# Mutating a nanobody against bacterial cytidine deaminase

The target is a bacterial cytidine deaminase.

Target sequence: MITEALKARELAYAPYSKFKVGAALKTKSGKIYHGCNIENAAYSMCNCAERTALFKAYSDGEREFELLSVVADTHRPTPPCGACRQVIAELCSKDMKIVLTNLKGDIQETTVNDLLPGAFSPADLK

Starting nanobody, numbered sequentially along the chain: QVQLQESGGGLVQPGGSLRLSCAASGDFYKIILMGWYRQAPGHQRELVAVKNRRGSTYYTESVKGRFTISRDNARKMVYLQMNSLKPEDTAVYYCNAIVYDEDEEDGSLYNYWGQGTQVTVSS

Structure prediction before any mutation:
């Protein structure tokens, strides 16, 4: 999964920040979905690598996920931004593993629940 | 536990070749990703190449087509074949291994490093 996220990062469209992020999402059925960040001059229209991978999987009808790997060129492994954390919390199980890496060989393992404990969930609407 | 020992570094002329070796000891079968990183004086350590247990590889752009990573599970070795070497390839090269310990759910990924081997490409 880390190698898949590294490959995905190469395709990022990040002309404004020069900051490339890659993601690889593994479904419980064994399929792998890649994502990279895609920026826009209208800042609110930027799309992160994690959301790209999740939305591709959803558009294919996949609903159960096993692992998300994320890579960026950072000093320490960087967790997803707040908006991406909320999307991940909505679409992924709380115990799904997330592996965060950089290009320096550092690695951090976490879960959806640890990234956004107490996140708003669809169950809260009932 | 895994211990890593690099060898094969040295001085080479531009356009030359070197083969780096990394001998692994201990829990080699638990290694899910092996790779090579390098650090030039005054720079941060950077990824060169990685290979997972299933044979999938990734190379940083500056070495694609020139470097080849390989893994010999029977000998517990990983290699970096470096061809068409350039002065900008001069660095200390580090072997790295990521181990998955399936008996530990939290913090189950472990990161191990070799001591490094110097590669110098004279101009």
């Amino acid at each position: 999964m880390i190698t898949e996220a590294l490959k995905a990062r190469e395709l990022a469209y990040a002309p404004y920040s020069k900051f490339k992020v890659g993601a690889a999402l593994k479904t419980k059925s064994g399929k792998i979905y890649h994502g990279c960040n895609i920026e826009n001059a209208a800042y609110s229209m930027c799309n992160c690598a994690e959301r790209t991978a999740l939305f591709k999987a959803y558009s294919d009808g996949e609903r159960e996920f096993e692992l998300l790997s994320v890579v960026a060129d950072t000093h320490r492994p960087t967790p997803p931004c707040g908006a991406c954390r909320q999307v991940i919390a909505e679409l992924c199980s709380k115990d799904m593993k997330i592996v965060l890496t950089n290009l320096k060989g550092d690695i951090q393992e976490t879960t959806v629940n640890d990234l956004l404990p107490g996140a708003f969930s669809p169950a809260d609407l009932k | 536990q895994v211990q890593l020992q690099e060898s094969g570094g040295g001085l080479v002329q531009p356009g030359g070749s070197l083969r780096l070796s990394c001998a692994a000891s201990g829990d080699f079968y638990k290694i899910i990703l092996m790779g090579w990183y390098r650090q030039a004086p005054g720079h941060q350590r950077e990824l060169v190449a990685v290979k997972n247990r299933r044979g999938s590889t990734y190379y940083t752009e500056s070495v694609k087509g020139r470097f080849t990573i390989s893994r010999d599970n029977a000998r517990k070795m990983v290699y970096l074949q470096m061809n068409s070497l350039k002065p900008e390839d001069t660095a200390v090269y580090y072997c790295n291994a990521i181990v998955y310990d399936e008996d530990e759910e939290d913090g189950s990924l472990y990161n191990y490093w070799g001591q490094g081997t110097q590669v110098t490409v004279s101009s």

All structures and binding outcomes here are computed predictions, and none has been measured.

## Step 1

Q: Is the L33F+S108H+N111Y variant predicted to bind less well than the starting design?

A: Yes, far less well. Originally, binder L33 rests against target I2, S108 makes a backbone hydrogen bond with target E109, and N111 bonds to the backbone of target G105 while touching target I107. The variant cannot be placed reliably on the target. The larger rings may crowd the interface, but no single mutation can be blamed.

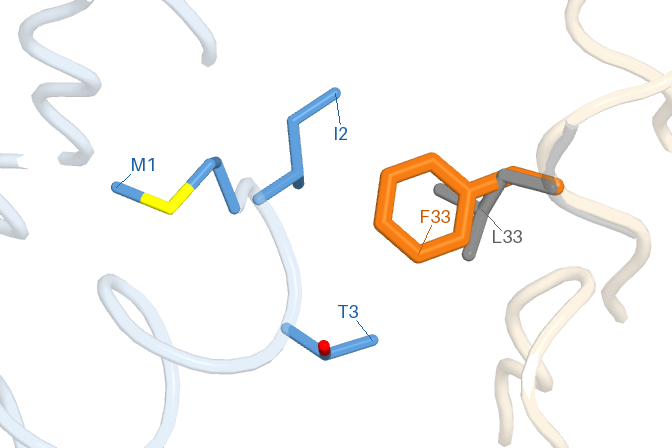
L33F overlaid on the earlier design's pose, with the old side chain gray, the new one orange, and target M1, I2 and T3 blue. In every panel, a dashed line is a polar contact in that particular model; only those that persist from model to model count as bonds in the text.

## Step 2

Q: Does I98G+G107A gain or lose predicted affinity?

A: It loses a great deal. In the starting CDR3 loop, I98 lies against target I107, while G107 only grazes target E109. No dependable complex emerges for the variant. Glycine at 98 removes a hydrophobic side chain and adds flexibility, a plausible cost that cannot be separated from that of G107A.

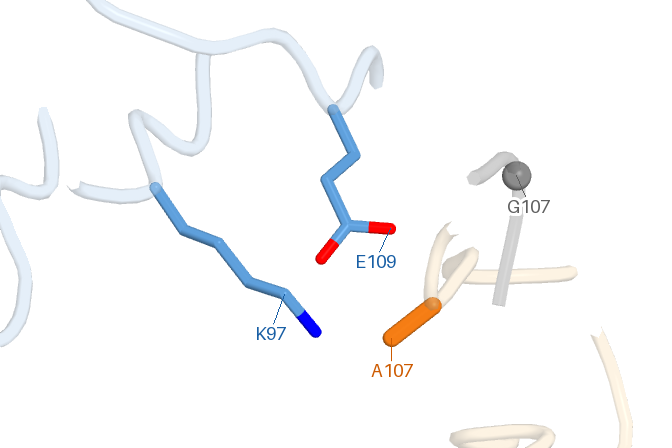
G107A overlaid on the earlier design's pose, with target K97 and E109.

## Step 3

Q: With I98Y alone, does the modelled binder hold the target any differently?

A: Yes, it loses much of its hold. The binder isoleucine that meets target I107 becomes a larger, partly polar ring, and the binding arrangement turns uncertain. This suggests that isoleucine suits the hydrophobic contact better than tyrosine does.

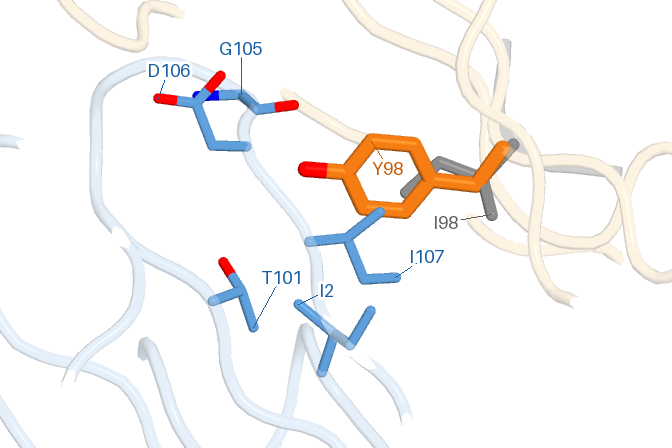
I98Y with target I2, T101, G105, D106 and I107.

## Step 4

Q: Can L33T+Y58N be expected to out-bind the starting design?

A: No, it falls far short. Binder L33 covers target I2, and Y58 in CDR2 spreads over target L6, K7 and E10, hydrogen bonding to that glutamate. Smaller polar side chains probably cover this helix poorly, although the variant yields no trustworthy structure to check.

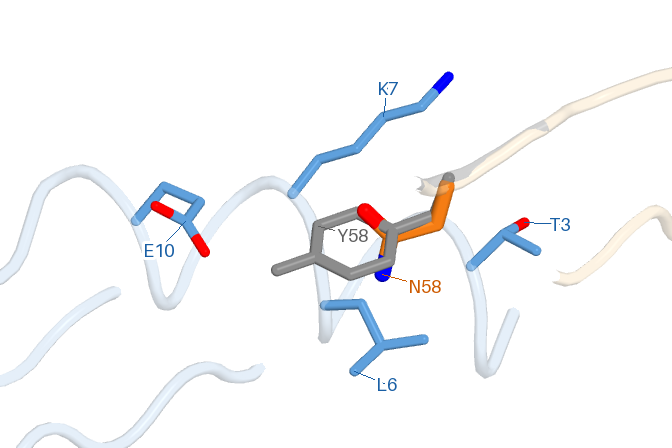
Y58N overlaid on the earlier design's pose, with target T3, L6, K7 and E10.

## Step 5

Q: If we introduce S56T+I98L+N111D, should we expect improvement?

A: No, expect a steep decline. Binder S56 hydrogen bonds to target K7, I98 and N111 touch target I107, and N111 also bonds to the backbone of target G105. The variant has no reliable placement. Aspartate lacks asparagine's hydrogen-bond donor, which might matter, but the mutations are not separated.

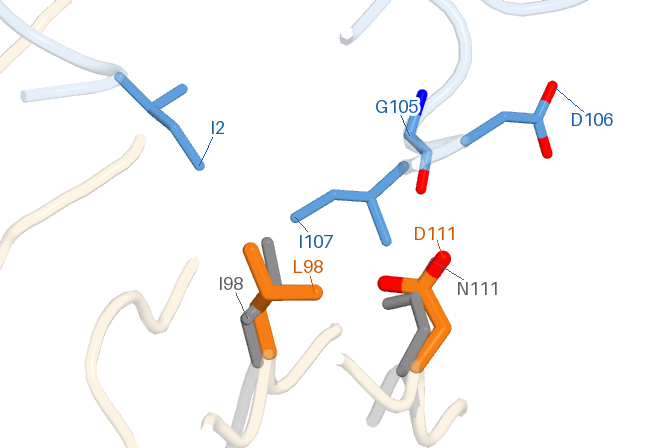
N111D and I98L overlaid on the earlier design's pose, with target I2, G105, D106 and I107.

## Step 6

Q: Is S56L predicted to bind less well than the starting design?

A: No, it is predicted to bind better, and it becomes the current lead. Binder position 56 trades serine's hydrogen bond to target K7 for leucine's packing against target T3, E4 and K7. Even polar residues offer nonpolar carbon surface, and covering it probably outweighs an exposed hydrogen bond. Elsewhere, binder Q44 gains a hydrogen bond to target H75, and binder G107 a backbone bond with target K97.

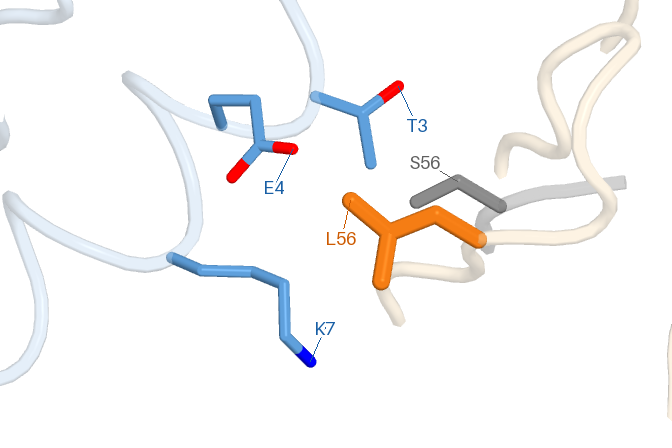
S56L with target T3, E4 and K7.

## Step 7

Q: Does I98Y+G107T+S108I gain or lose predicted affinity against the current lead?

A: It loses affinity. Binder Y98 keeps the contact with target I107, reaches target I2 and bonds to the backbone of target G105. However, binder T107 lacks glycine's backbone bond with target K97, I108 only brushes target E109, and binder L109 leaves target V99. The losses along CDR3 may outweigh the ring's new contacts.

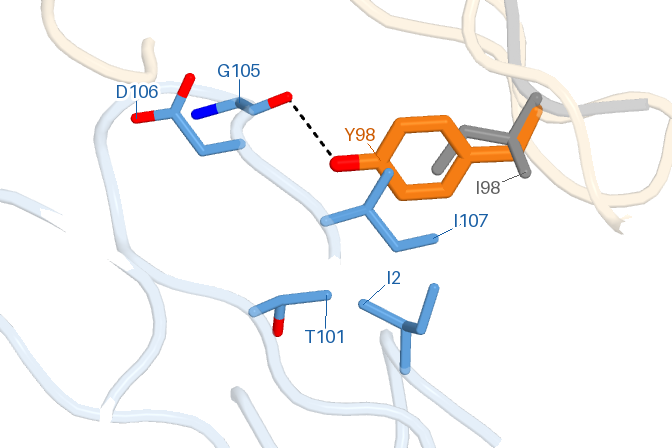
I98Y with target I2, T101, G105, D106 and I107.

## Step 8

Q: If we swap in N52D+D103R+G107R, does the modelled hold change?

A: Yes, it improves, and all three mutations join S56L in the current lead. The contacts do not explain the gain. Binder position 52 still just grazes target T3, and 103 has no lasting contact before or after. Binder R107 skims target E109 in place of glycine's backbone bond with target K97, and binder D106 also loses its backbone bond with that lysine.

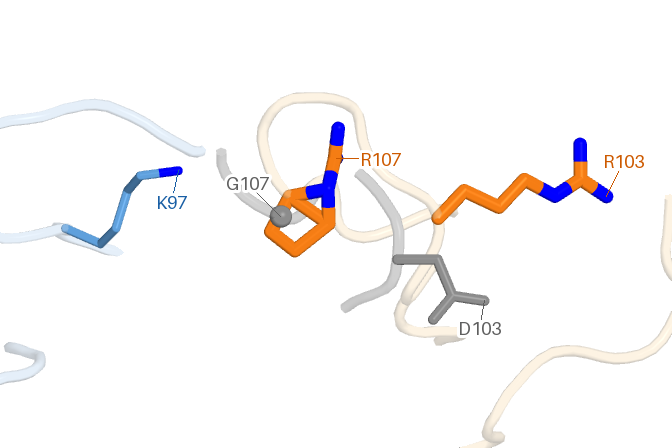
G107R and D103R with target K97.

## Step 9

Q: Can V50H+Y58L+R107Y be expected to out-bind the current lead?

A: No, it falls far short. Binder V50 lightly touches target T3 and L6, and R107 skims target E109, whereas Y58 is closely engaged with the target helix. No convincing complex is found. Leucine cannot reproduce tyrosine's hydrogen bond to target E10, and histidine may crowd the helix, so either could contribute.

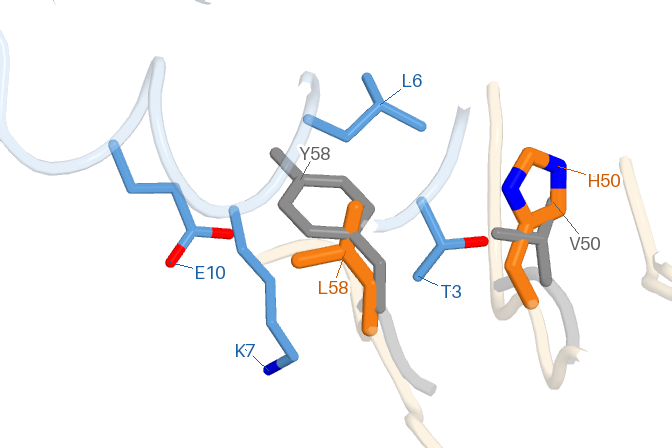
Y58L and V50H with target T3, L6, K7 and E10.

## Step 10

Q: Should we expect I98V+R107G+L109F to improve the binder?

A: No, expect a large decline. Binder V98 still meets target I107, and G107 regains its backbone bond with target K97. Binder F109 lies against target V99 and E109 as leucine does, but lacks its backbone bond with that glutamate. The ring may shift the loop along the target strand, though the shorter valine could also cost something.

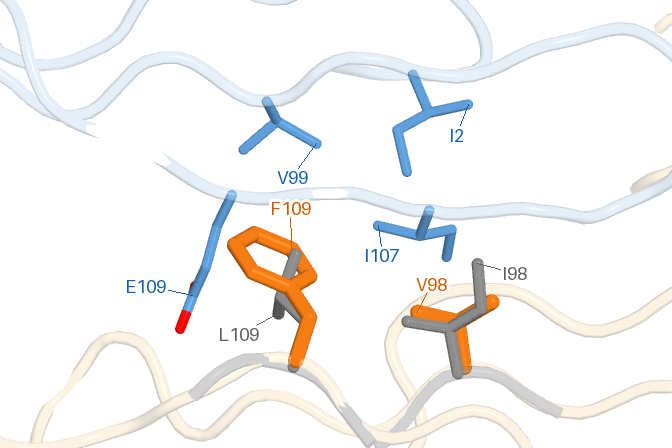
L109F and I98V with target I2, V99, I107 and E109.

## Step 11

Q: Is D52N+S108N+N111K predicted to bind less well than the current lead?

A: Yes, far less well. Binder D52 and S108 make only glancing contacts, while N111 bonds to the backbone of target G105. A long, charged lysine may be unable to replace that compact amide. This remains a guess, since the variant has several changes and no dependable placement.

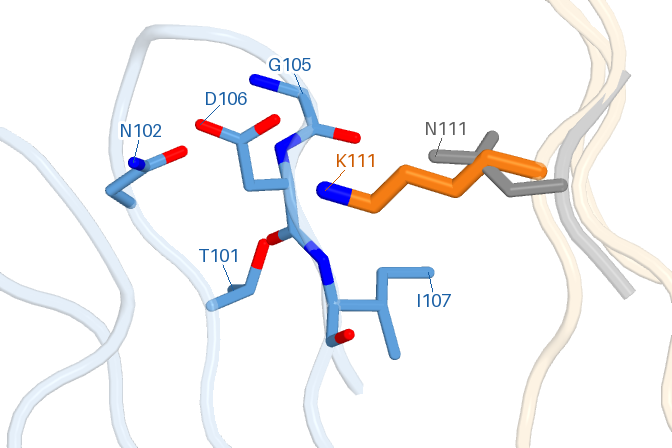
N111K overlaid on the earlier design's pose, with target T101, N102, G105, D106 and I107.

## Step 12

Q: Does Y58F+S108I+L109V gain or lose computed affinity?

A: It loses affinity. Binder F58 still covers target L6, K7 and E10 but has no hydroxyl to bond with the glutamate. Binder V109 touches target I107 instead of V99 and drops the backbone bond with target E109, while position 108 stays marginal. Binder K64 gains a salt bridge with target E10, and binder D106 a backbone bond with target K97, apparently without making up the difference.

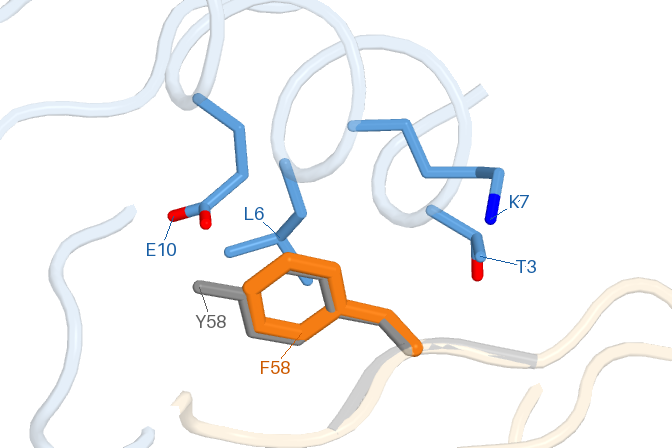
Y58F with target T3, L6, K7 and E10.

## Step 13

Q: With Y58N+R107F+L109I, does the modelled binder hold on any differently?

A: Yes, much more weakly. Binder N58 still bonds to target E10 and touches target L6, but no longer packs against target K7 or E10. Binder F107 gains packing and a backbone bond with target K97, I109 keeps leucine's contacts and adds target I107, and K64 pairs with target E10. Amid these gains, the missing ring at 58 is the likeliest cause, though it is not isolated.

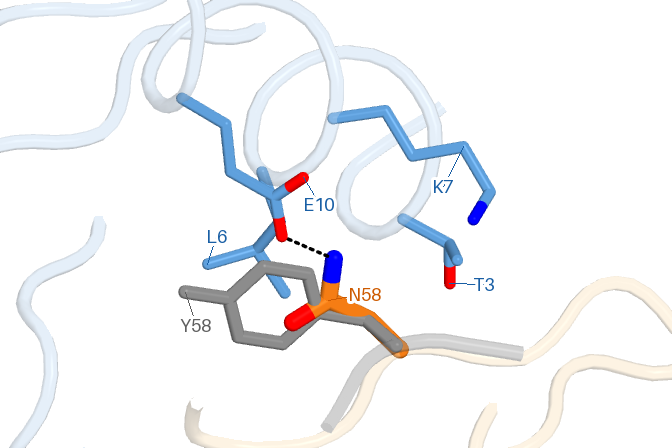
Y58N with target T3, L6, K7 and E10.

## Step 14

Q: Can L56F+L109G be expected to out-bind the current lead?

A: No, it falls far behind. Binder L56 covers target T3, E4 and K7, while L109 lies against target V99 and E109 and makes a backbone bond with the latter. The variant's position on the target is uncertain. Phenylalanine may fit the helix poorly, glycine may leave the strands uncovered, or both.

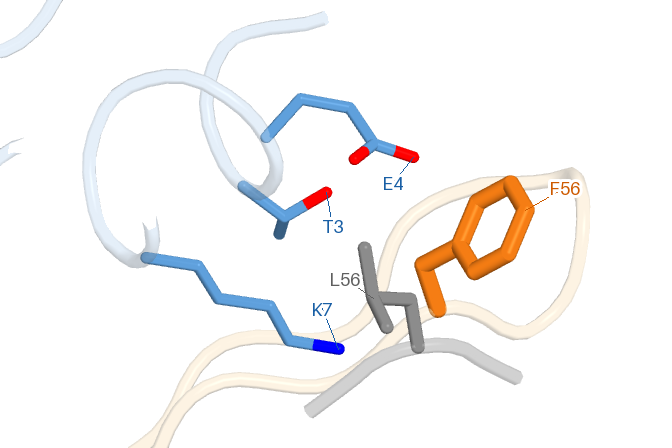
L56F with target T3, E4 and K7.

## Step 15

Q: If we introduce D52H, should we expect improvement?

A: No, expect a sharp decline. Binder D52 only grazes target T3, yet histidine here leaves no reliable complex. So light a contact does not explain the loss. Since both asparagine and aspartate are accommodated, the position may need a small side chain to preserve the shape of CDR2.

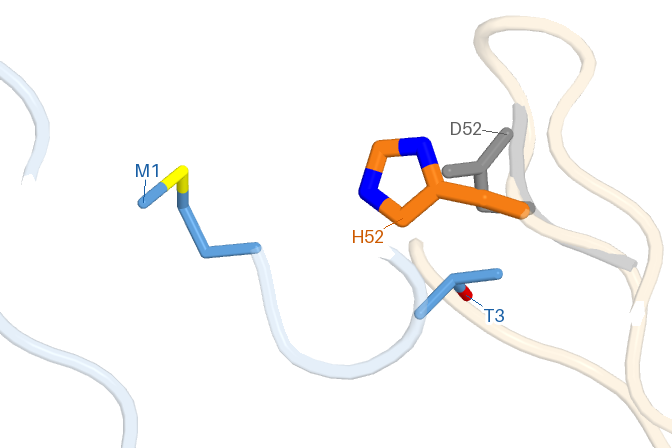
D52H overlaid on the earlier design's pose, with target M1 and T3.

## Step 16

Q: Is I98F+R107S+S108N predicted to bind less well than the current lead?

A: Yes, less well. Binder F98 adds target I2 and G105 to its contact with target I107, N108 gains a hydrogen bond to target K97, and position 107 stays marginal. However, binder R54 loses its salt bridge with target E4, and binder L109 its backbone bond with target E109. As in step 7, local gains may come at the expense of the wider fit.

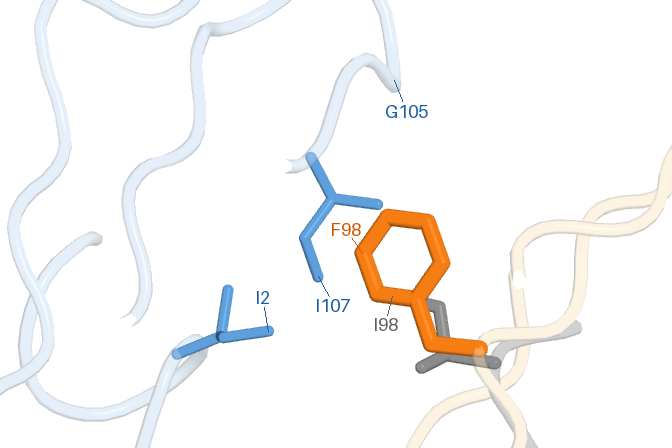
I98F with target I2, G105 and I107.

## Step 17

Q: Does R53E+T57E gain or lose predicted affinity?

A: It gains affinity, and both mutations enter the current lead. Binder position 53 has no lasting target contact in either form, and 57 keeps its backbone bond with target K7, so the contacts offer no explanation. A more negative CDR2 might suit the positive charge of that lysine.

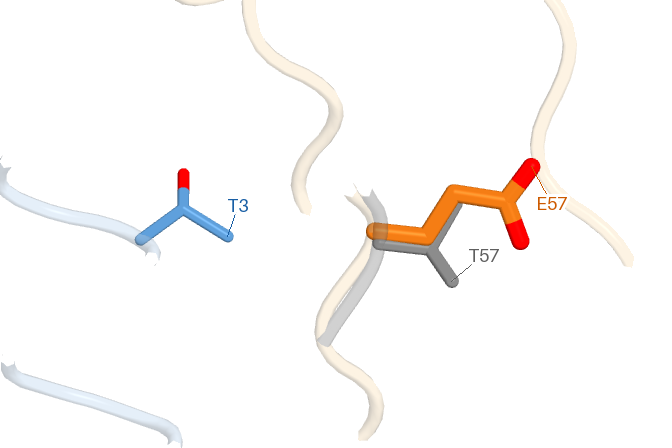
T57E with target T3.

## Step 18

Q: If we swap in L56Q+N111W, does the modelled hold change?

A: Yes, it weakens greatly. Binder Q56 touches target T3 and hydrogen bonds to target K7, but gives up leucine's packing against target E4 and K7. Binder W111 still meets target I107 but loses the bond to the backbone of target G105. Binder E57 also loses its bond with target K7, and binder L109 its contact with target I107. Both mutations may contribute.

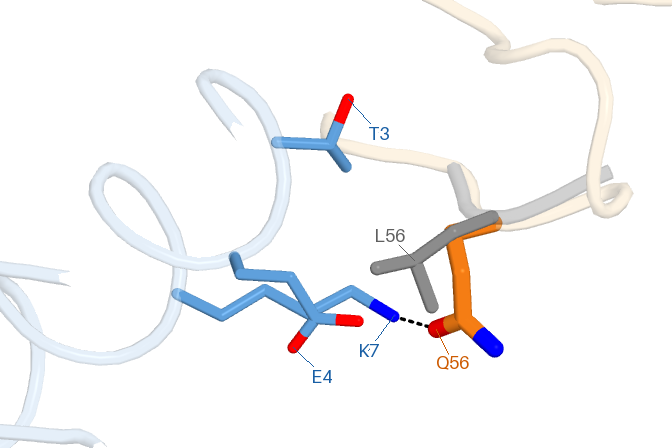
L56Q with target T3, E4 and K7.

## The final design

The best design overall comes from step 17. It carries N52D+R53E+S56L+T57E+D103R+G107R and is predicted to bind far better than the starting nanobody, with a confidently modelled interface.

Final sequence: QVQLQESGGGLVQPGGSLRLSCAASGDFYKIILMGWYRQAPGHQRELVAVKDERGLEYYTESVKGRFTISRDNARKMVYLQMNSLKPEDTAVYYCNAIVYDEREEDRSLYNYWGQGTQVTVSS

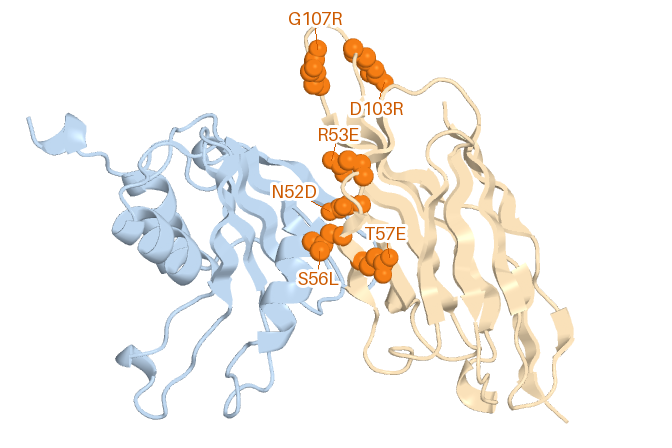
The whole final complex, with the target pale blue, the binder pale orange and the side chains that differ from the start as orange spheres.

## What this target wants from a binder

Along the target helix from I2 to E10, the predictions favor broad packing supported by polar contacts. Binder L33 covers target I2, R54 pairs with target E4, and Y58 supplies both a ring and a hydroxyl. Leucine at binder position 56 is the only improvement traced to a single mutation.

At target V99, I107 and E109, they favor branched aliphatic side chains, binder I98 and L109, with the small amide of binder N111 bonding to the backbone of target G105. Binder framework residues Y37, Q44, R45, L47 and W113 engage the target loop from L103 to D106, though no step tests them.

The predictions also favor binder N52D+D103R+G107R and R53E+T57E as groups, for reasons the contacts leave open. They disfavor binder I98Y and D52H individually, and every tested combination that replaces L33, L56, Y58, I98, L109 or N111. Extra contacts from a larger ring are no sign of better predicted binding when existing packing or backbone bonds disappear.